Q: What are the two sequences?

A: The target is the HTH-type transcriptional regulator SinR from Clostridia, possibly just one domain: MVGEALRLLRIFNGYKSAELAEKLGISQSYVSEIENNKKQPTMDILDKYASVFEMKKSTLLLFAEALENDVEAQNDKKQKVALAGMKLLKILERVGKFEDE

The starting binder is a nanobody: QVQLVESGGGLVQAGGSLRLSCAASGYISDYPIMGWFRQAPGKEREGVAAMNTGTGLTLYADSVKGRFTISRDKGKNTVYLQMDSLKPEDTATYYCAAMRYVFAPPEKYQWGQGTQVTVSS

Q: Where is the site?

A: It is mostly helical, including the target's Phe12, Met55, Leu88 and Leu92, with polar residues such as Asn13, Glu54 and Glu99. Numbering runs sequentially along each chain, without an antibody scheme. All structures and outcomes here are computed, so real binding may differ.

Q: What happens with Leu59Glu in CDR2 and Tyr109Phe in CDR3?

A: Predicted affinity decreases. Leu59 rests against the target's Phe12, Gly85, Leu88 and Leu89, while Tyr109 only grazes its Leu92. The candidate has no reliable pose. A charge on that greasy patch is a plausible cause, though neither substitution is tried alone.

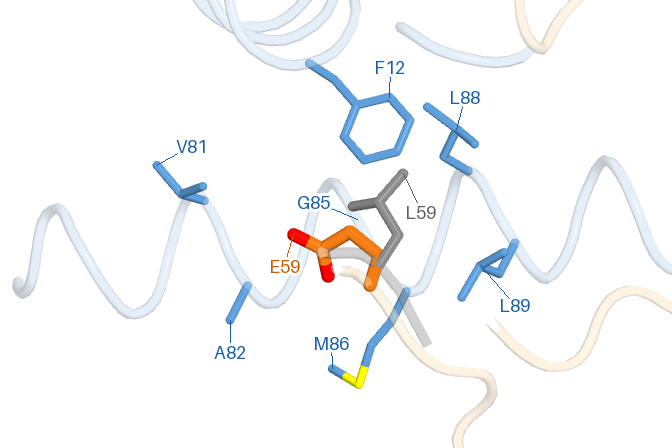
Leu59Glu near the target's Phe12, Leu88 and Leu89, with the old side chain gray, the new one orange and target residues blue. Here and below, any dashes link polar atoms that lie close in one sampled model; the discussion ignores those that don't recur across predictions.

Q: And Ile33Trp in CDR1 with Phe103Val in CDR3?

A: The pair is predicted to be harmful. Ile33 touches the target's Phe12, and Phe103 fills a pocket of its Leu9, Met55, Thr59, Leu88, Ile91 and Leu92. The new pose is uncertain. Tryptophan may crowd its spot, or valine may underfill the pocket.

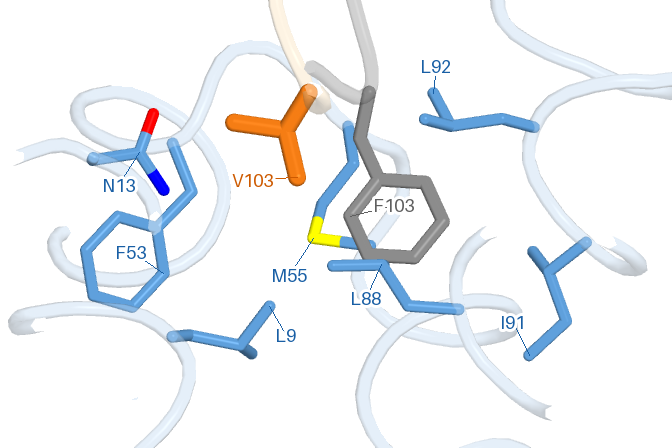
Phe103Val among the target's Leu9, Met55, Leu88 and Leu92.

Q: What about Leu59Glu with Tyr101Ile in CDR3?

A: This candidate is far inferior by the score and cannot be placed with confidence. Tyr101 lies against the target's Asn13, Tyr15, Phe53 and Glu54, hydrogen bonding to Tyr15. Isoleucine has neither ring nor hydroxyl, which may compound the cost of a charge at 59.

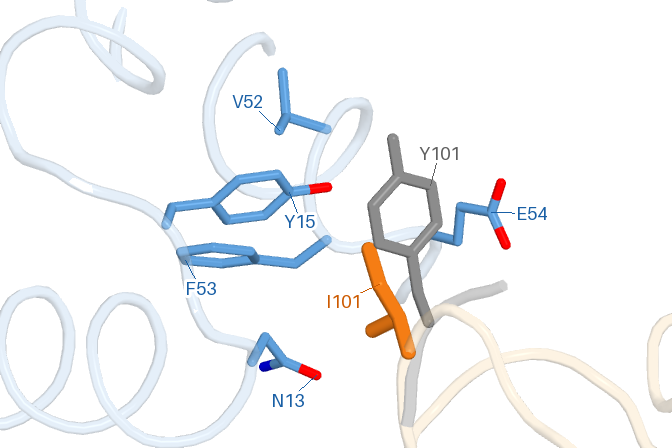
Tyr101Ile beside the target's Asn13, Tyr15, Phe53 and Glu54.

Q: How does Arg100Leu in CDR3 fare?

A: Predicted affinity decreases sharply. Arg100 only brushes the target's Asn13 and Glu54, and the candidate has no dependable pose, so contacts do not explain the drop. Arginine might support the loop's shape or complement the nearby acid.

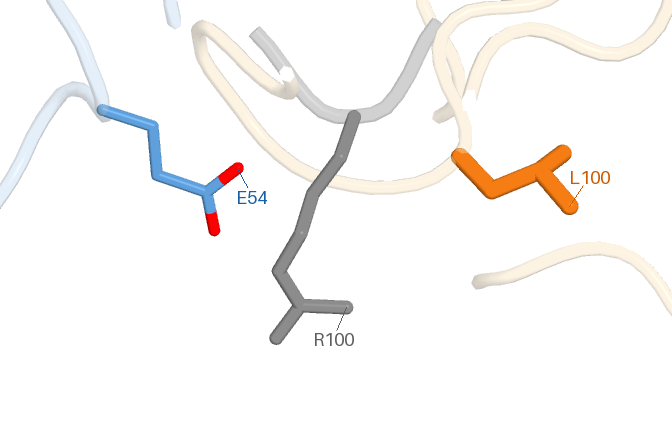
Arg100Leu near the target's Glu54, with the candidate laid onto the earlier design's pose.

Q: What do Leu57Tyr and Leu59Tyr do in CDR2?

A: Together they are predicted to be harmful. Leu57 covers the target's Ile11 and Phe12, next to the patch under Leu59. No trustworthy pose emerges, perhaps because the larger, more polar rings fit this surface poorly.

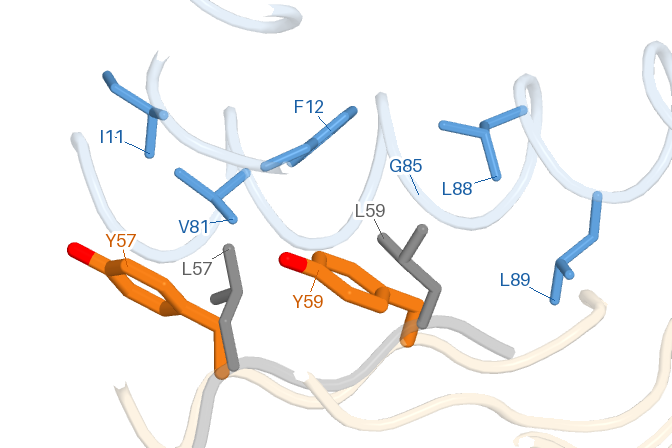
Leu57Tyr and Leu59Tyr by the target's Ile11, Phe12, Leu88 and Leu89.

Q: And Ala104Val with Pro106Glu, both in CDR3?

A: Predicted affinity is about unchanged. Ala104 skims the target's Phe53 and Glu54, and valine settles against Glu54. Pro106 skims its Val95, Gly96 and Glu99, whereas glutamate finds no lasting partner. Both positions seem peripheral, and the working design is still the starting one.

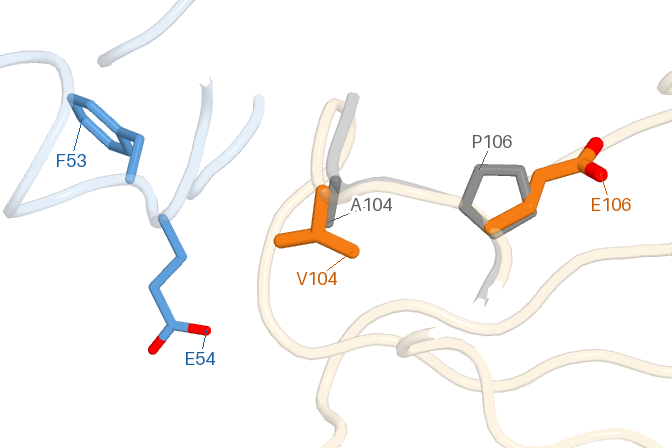
Ala104Val and Pro106Glu with the target's Phe53 and Glu54, the old binder laid onto the new pose.

Q: What about Ala104Thr alone?

A: It is predicted to be harmless, with no gain, and is not kept. Threonine only grazes the target's Glu54 and Val95. The salt bridge from the nanobody's Lys108 to Glu54 disappears, suggesting that it contributes little.

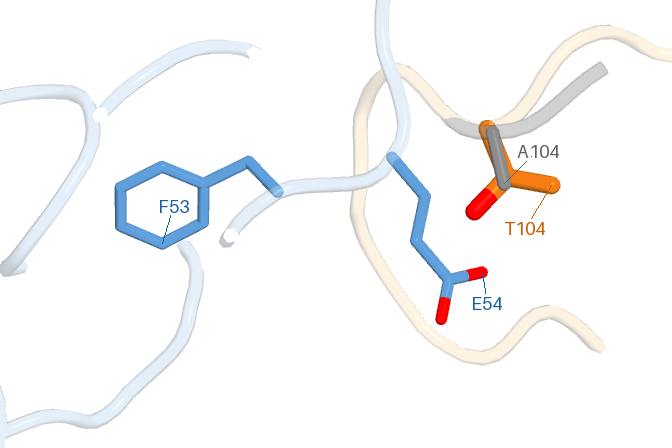
Ala104Thr beside the target's Phe53 and Glu54.

Q: What comes of Phe103Leu and Glu107Ser in CDR3?

A: Predicted affinity increases, and both enter the working design. Leu103 keeps most of the pocket contacts, trading the target's Leu9 for Phe63. Glu107 barely reaches the target's Glu99, a like charge, whereas serine hydrogen bonds to it. The nanobody's Val102 gains target Leu88, while its Ile33, Glu46 and Lys65 lose contacts. Better pocket fit or relieved repulsion could each contribute.

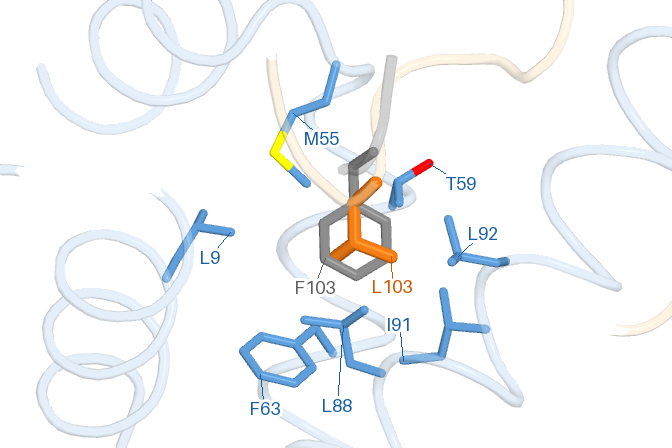
Phe103Leu among the target's Leu9, Met55, Phe63, Leu88 and Leu92.

Q: And Ile28Thr in CDR1 with Gly54Asn in CDR2?

A: The candidate is superior by the score, so both are carried forward. Neither position steadily touches the target before or after, and the nanobody's Tyr101 loses contact with target Val52. The contacts do not account for this gain.

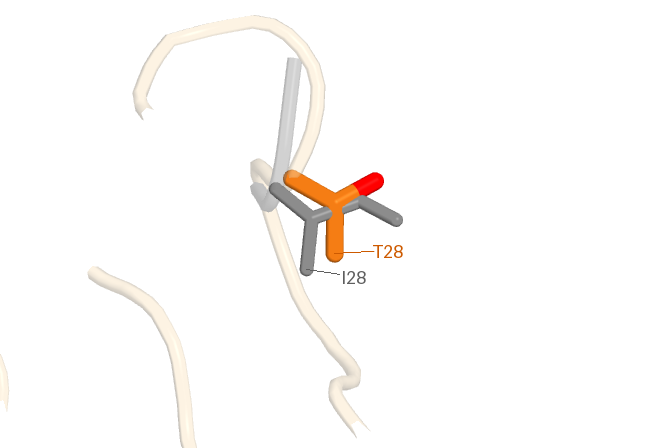
Ile28Thr, with no target residue close enough to be drawn.

Q: What does Ala50Met in CDR2 do?

A: It is predicted to be helpful and joins the working design. Alanine makes no steady contact, but methionine reaches the target's Leu89 and Leu92, probably filling a hydrophobic gap. Hydrogen bonds also register from the nanobody's Asn52 to the target's Asn13 backbone and from Ser107 to Glu99, while Leu57 leaves target Ile11.

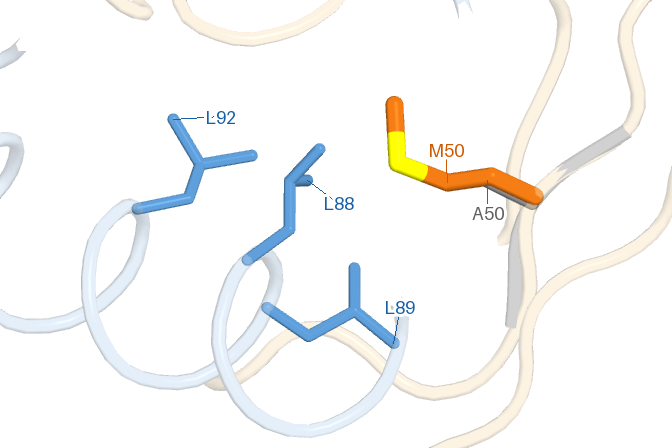
Ala50Met beside the target's Leu88, Leu89 and Leu92.

Q: What if Leu103Phe restores the original ring?

A: Predicted affinity decreases. Phenylalanine regains the target's Leu9 and loses Leu92, keeping the other pocket contacts. This isolates position 103: in this background leucine is favored, perhaps because it adapts to the pocket better than a rigid ring.

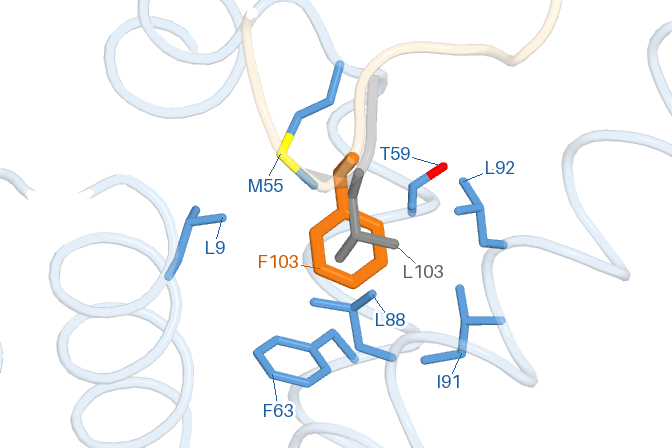
Leu103Phe among the target's Leu9, Phe63, Leu88 and Leu92.

Q: How about Lys108Ser in CDR3?

A: The candidate is about level by the score and is not adopted. Lys108 has no steady target partner in the working design, and neither does serine, so the charge appears dispensable.

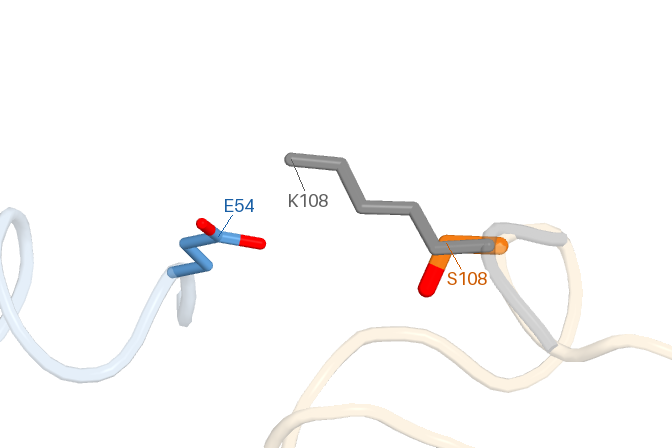
Lys108Ser near the target's Glu54.

Q: And Leu103Phe with Ser107Gly?

A: This combination is inferior by the score. The ring again swaps the target's Leu92 for Leu9. Ser107 bonds to target Glu99 through backbone and side chain, whereas glycine merely brushes the target's Asp100. Since Leu103Phe alone is already unfavorable, glycine's share is unclear.

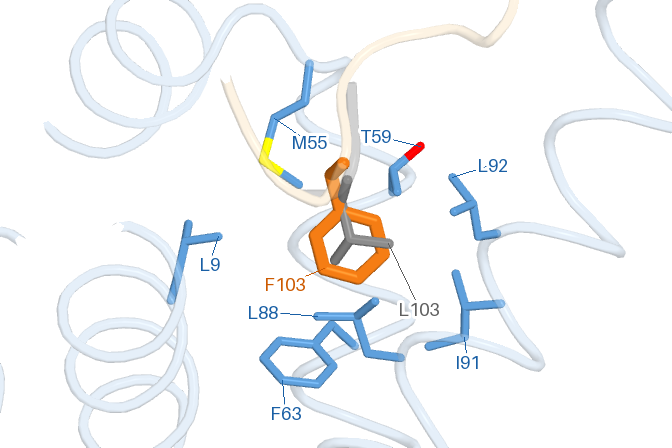
Leu103Phe within the target's Leu9, Met55, Ile91 and Leu92.

Q: What about Leu103Phe with Lys108Arg?

A: Predicted affinity decreases. Arginine, like lysine, finds no steady partner. Phenylalanine now keeps all of leucine's contacts and adds target Leu9, though the nanobody's framework Phe37 loses target Leu92. Touching more of the pocket apparently need not mean fitting it better.

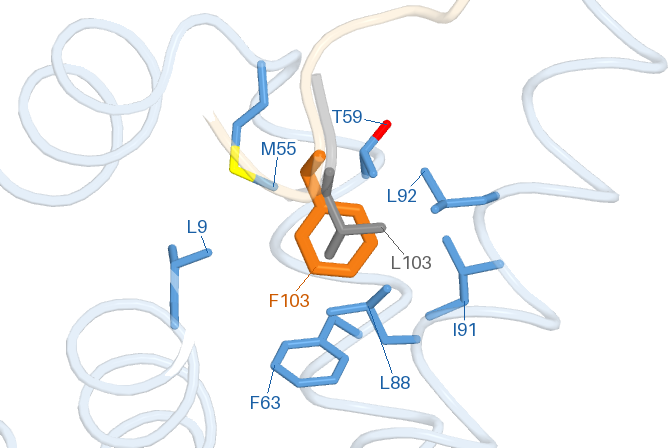
Leu103Phe surrounded by the target's Leu9, Met55, Phe63 and Leu92.

Q: And Leu103Glu?

A: It is predicted to be very harmful. Leucine's snug seat gives way to an unreliable pose, probably because burying a carboxylate among hydrophobic side chains strips away its water without supplying a countercharge.

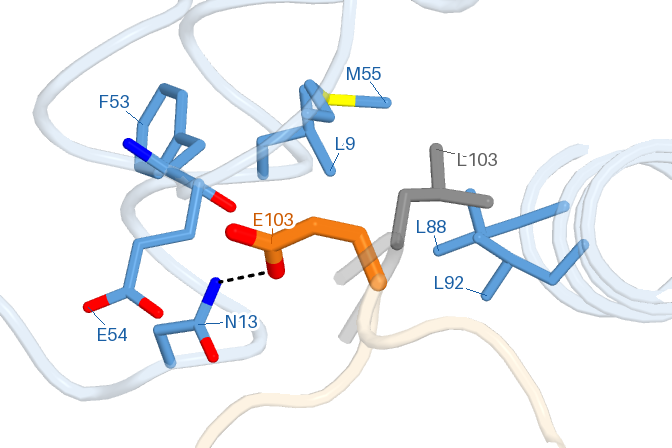
Leu103Glu near the target's Leu9, Met55, Leu88 and Leu92.

Q: What happens with Asn52Ser in CDR2?

A: Predicted affinity decreases. Asn52 hydrogen bonds to the backbone of the target's Phe12 and Asn13. Serine, probably too short, makes no lasting contact, and the nanobody's Val102 also loses Phe12.

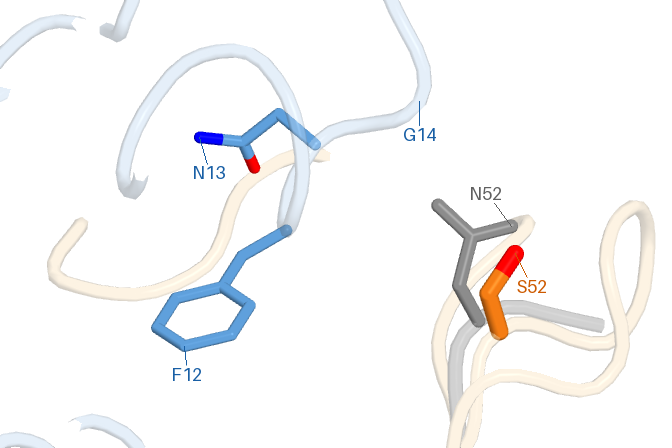
Asn52Ser by the target's Phe12, Asn13 and Gly14.

Q: And Ser107Thr?

A: It is predicted to be harmless, but brings no benefit and is not kept. Threonine only grazes the target's Glu99 and Asp100, giving up serine's hydrogen bonds, and the nanobody's Asn52 loses its bond to target Asn13. Those particular bonds seem optional.

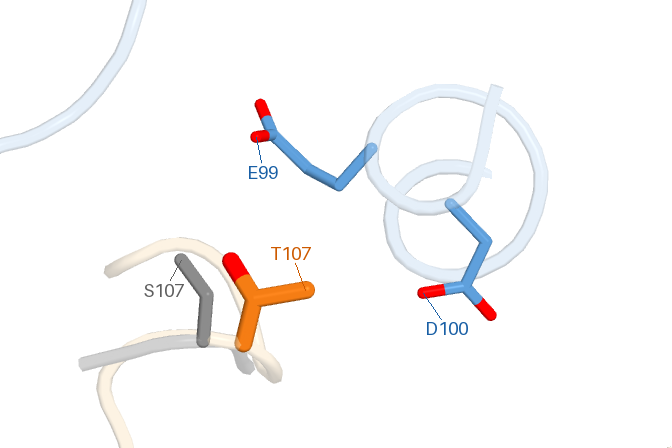
Ser107Thr beside the target's Glu99 and Asp100.

Q: Which design comes out best?

A: The working design with Ile28Thr, Ala50Met, Gly54Asn, Phe103Leu and Glu107Ser is far superior to the start by the score, and its interface is confidently predicted.

Its sequence is: QVQLVESGGGLVQAGGSLRLSCAASGYTSDYPIMGWFRQAPGKEREGVAMMNTNTGLTLYADSVKGRFTISRDKGKNTVYLQMDSLKPEDTATYYCAAMRYVLAPPSKYQWGQGTQVTVSS

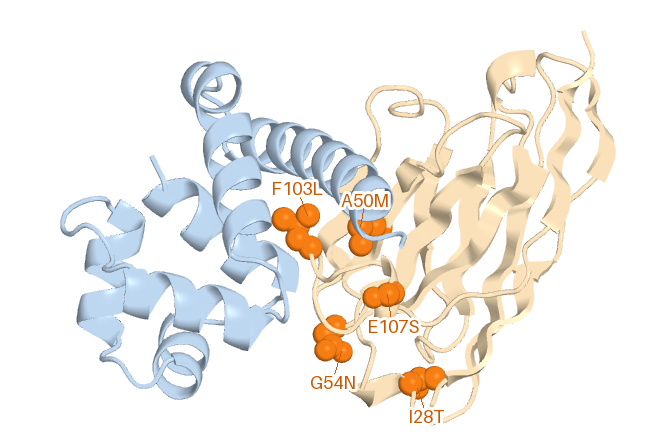
The final complex, with the target pale blue, the binder pale orange and side chains that differ from the start as orange spheres.

Q: What does this target want from a binder?

A: The predictions favor hydrophobic coverage of its helices: leucine at binder position 103 in the pocket around Met55, Phe63 and Leu88, and methionine at 50 against Leu89 and Leu92. They favor keeping Asn52 for backbone hydrogen bonding, and Arg100 despite its light contact. The binder's Leu57, Leu59 and Tyr101 also look worth keeping, though they are only changed in pairs. Its Phe37 and Val102 add packing but are never varied.

Serine or threonine suits 107, near the target's Glu99, while 104, 106 and 108 tolerate the changes tried. The predictions argue against a charge at 103, a ring there in place of leucine, shortening Asn52 to serine and, less certainly, glutamate at 59 or tyrosines at both 57 and 59.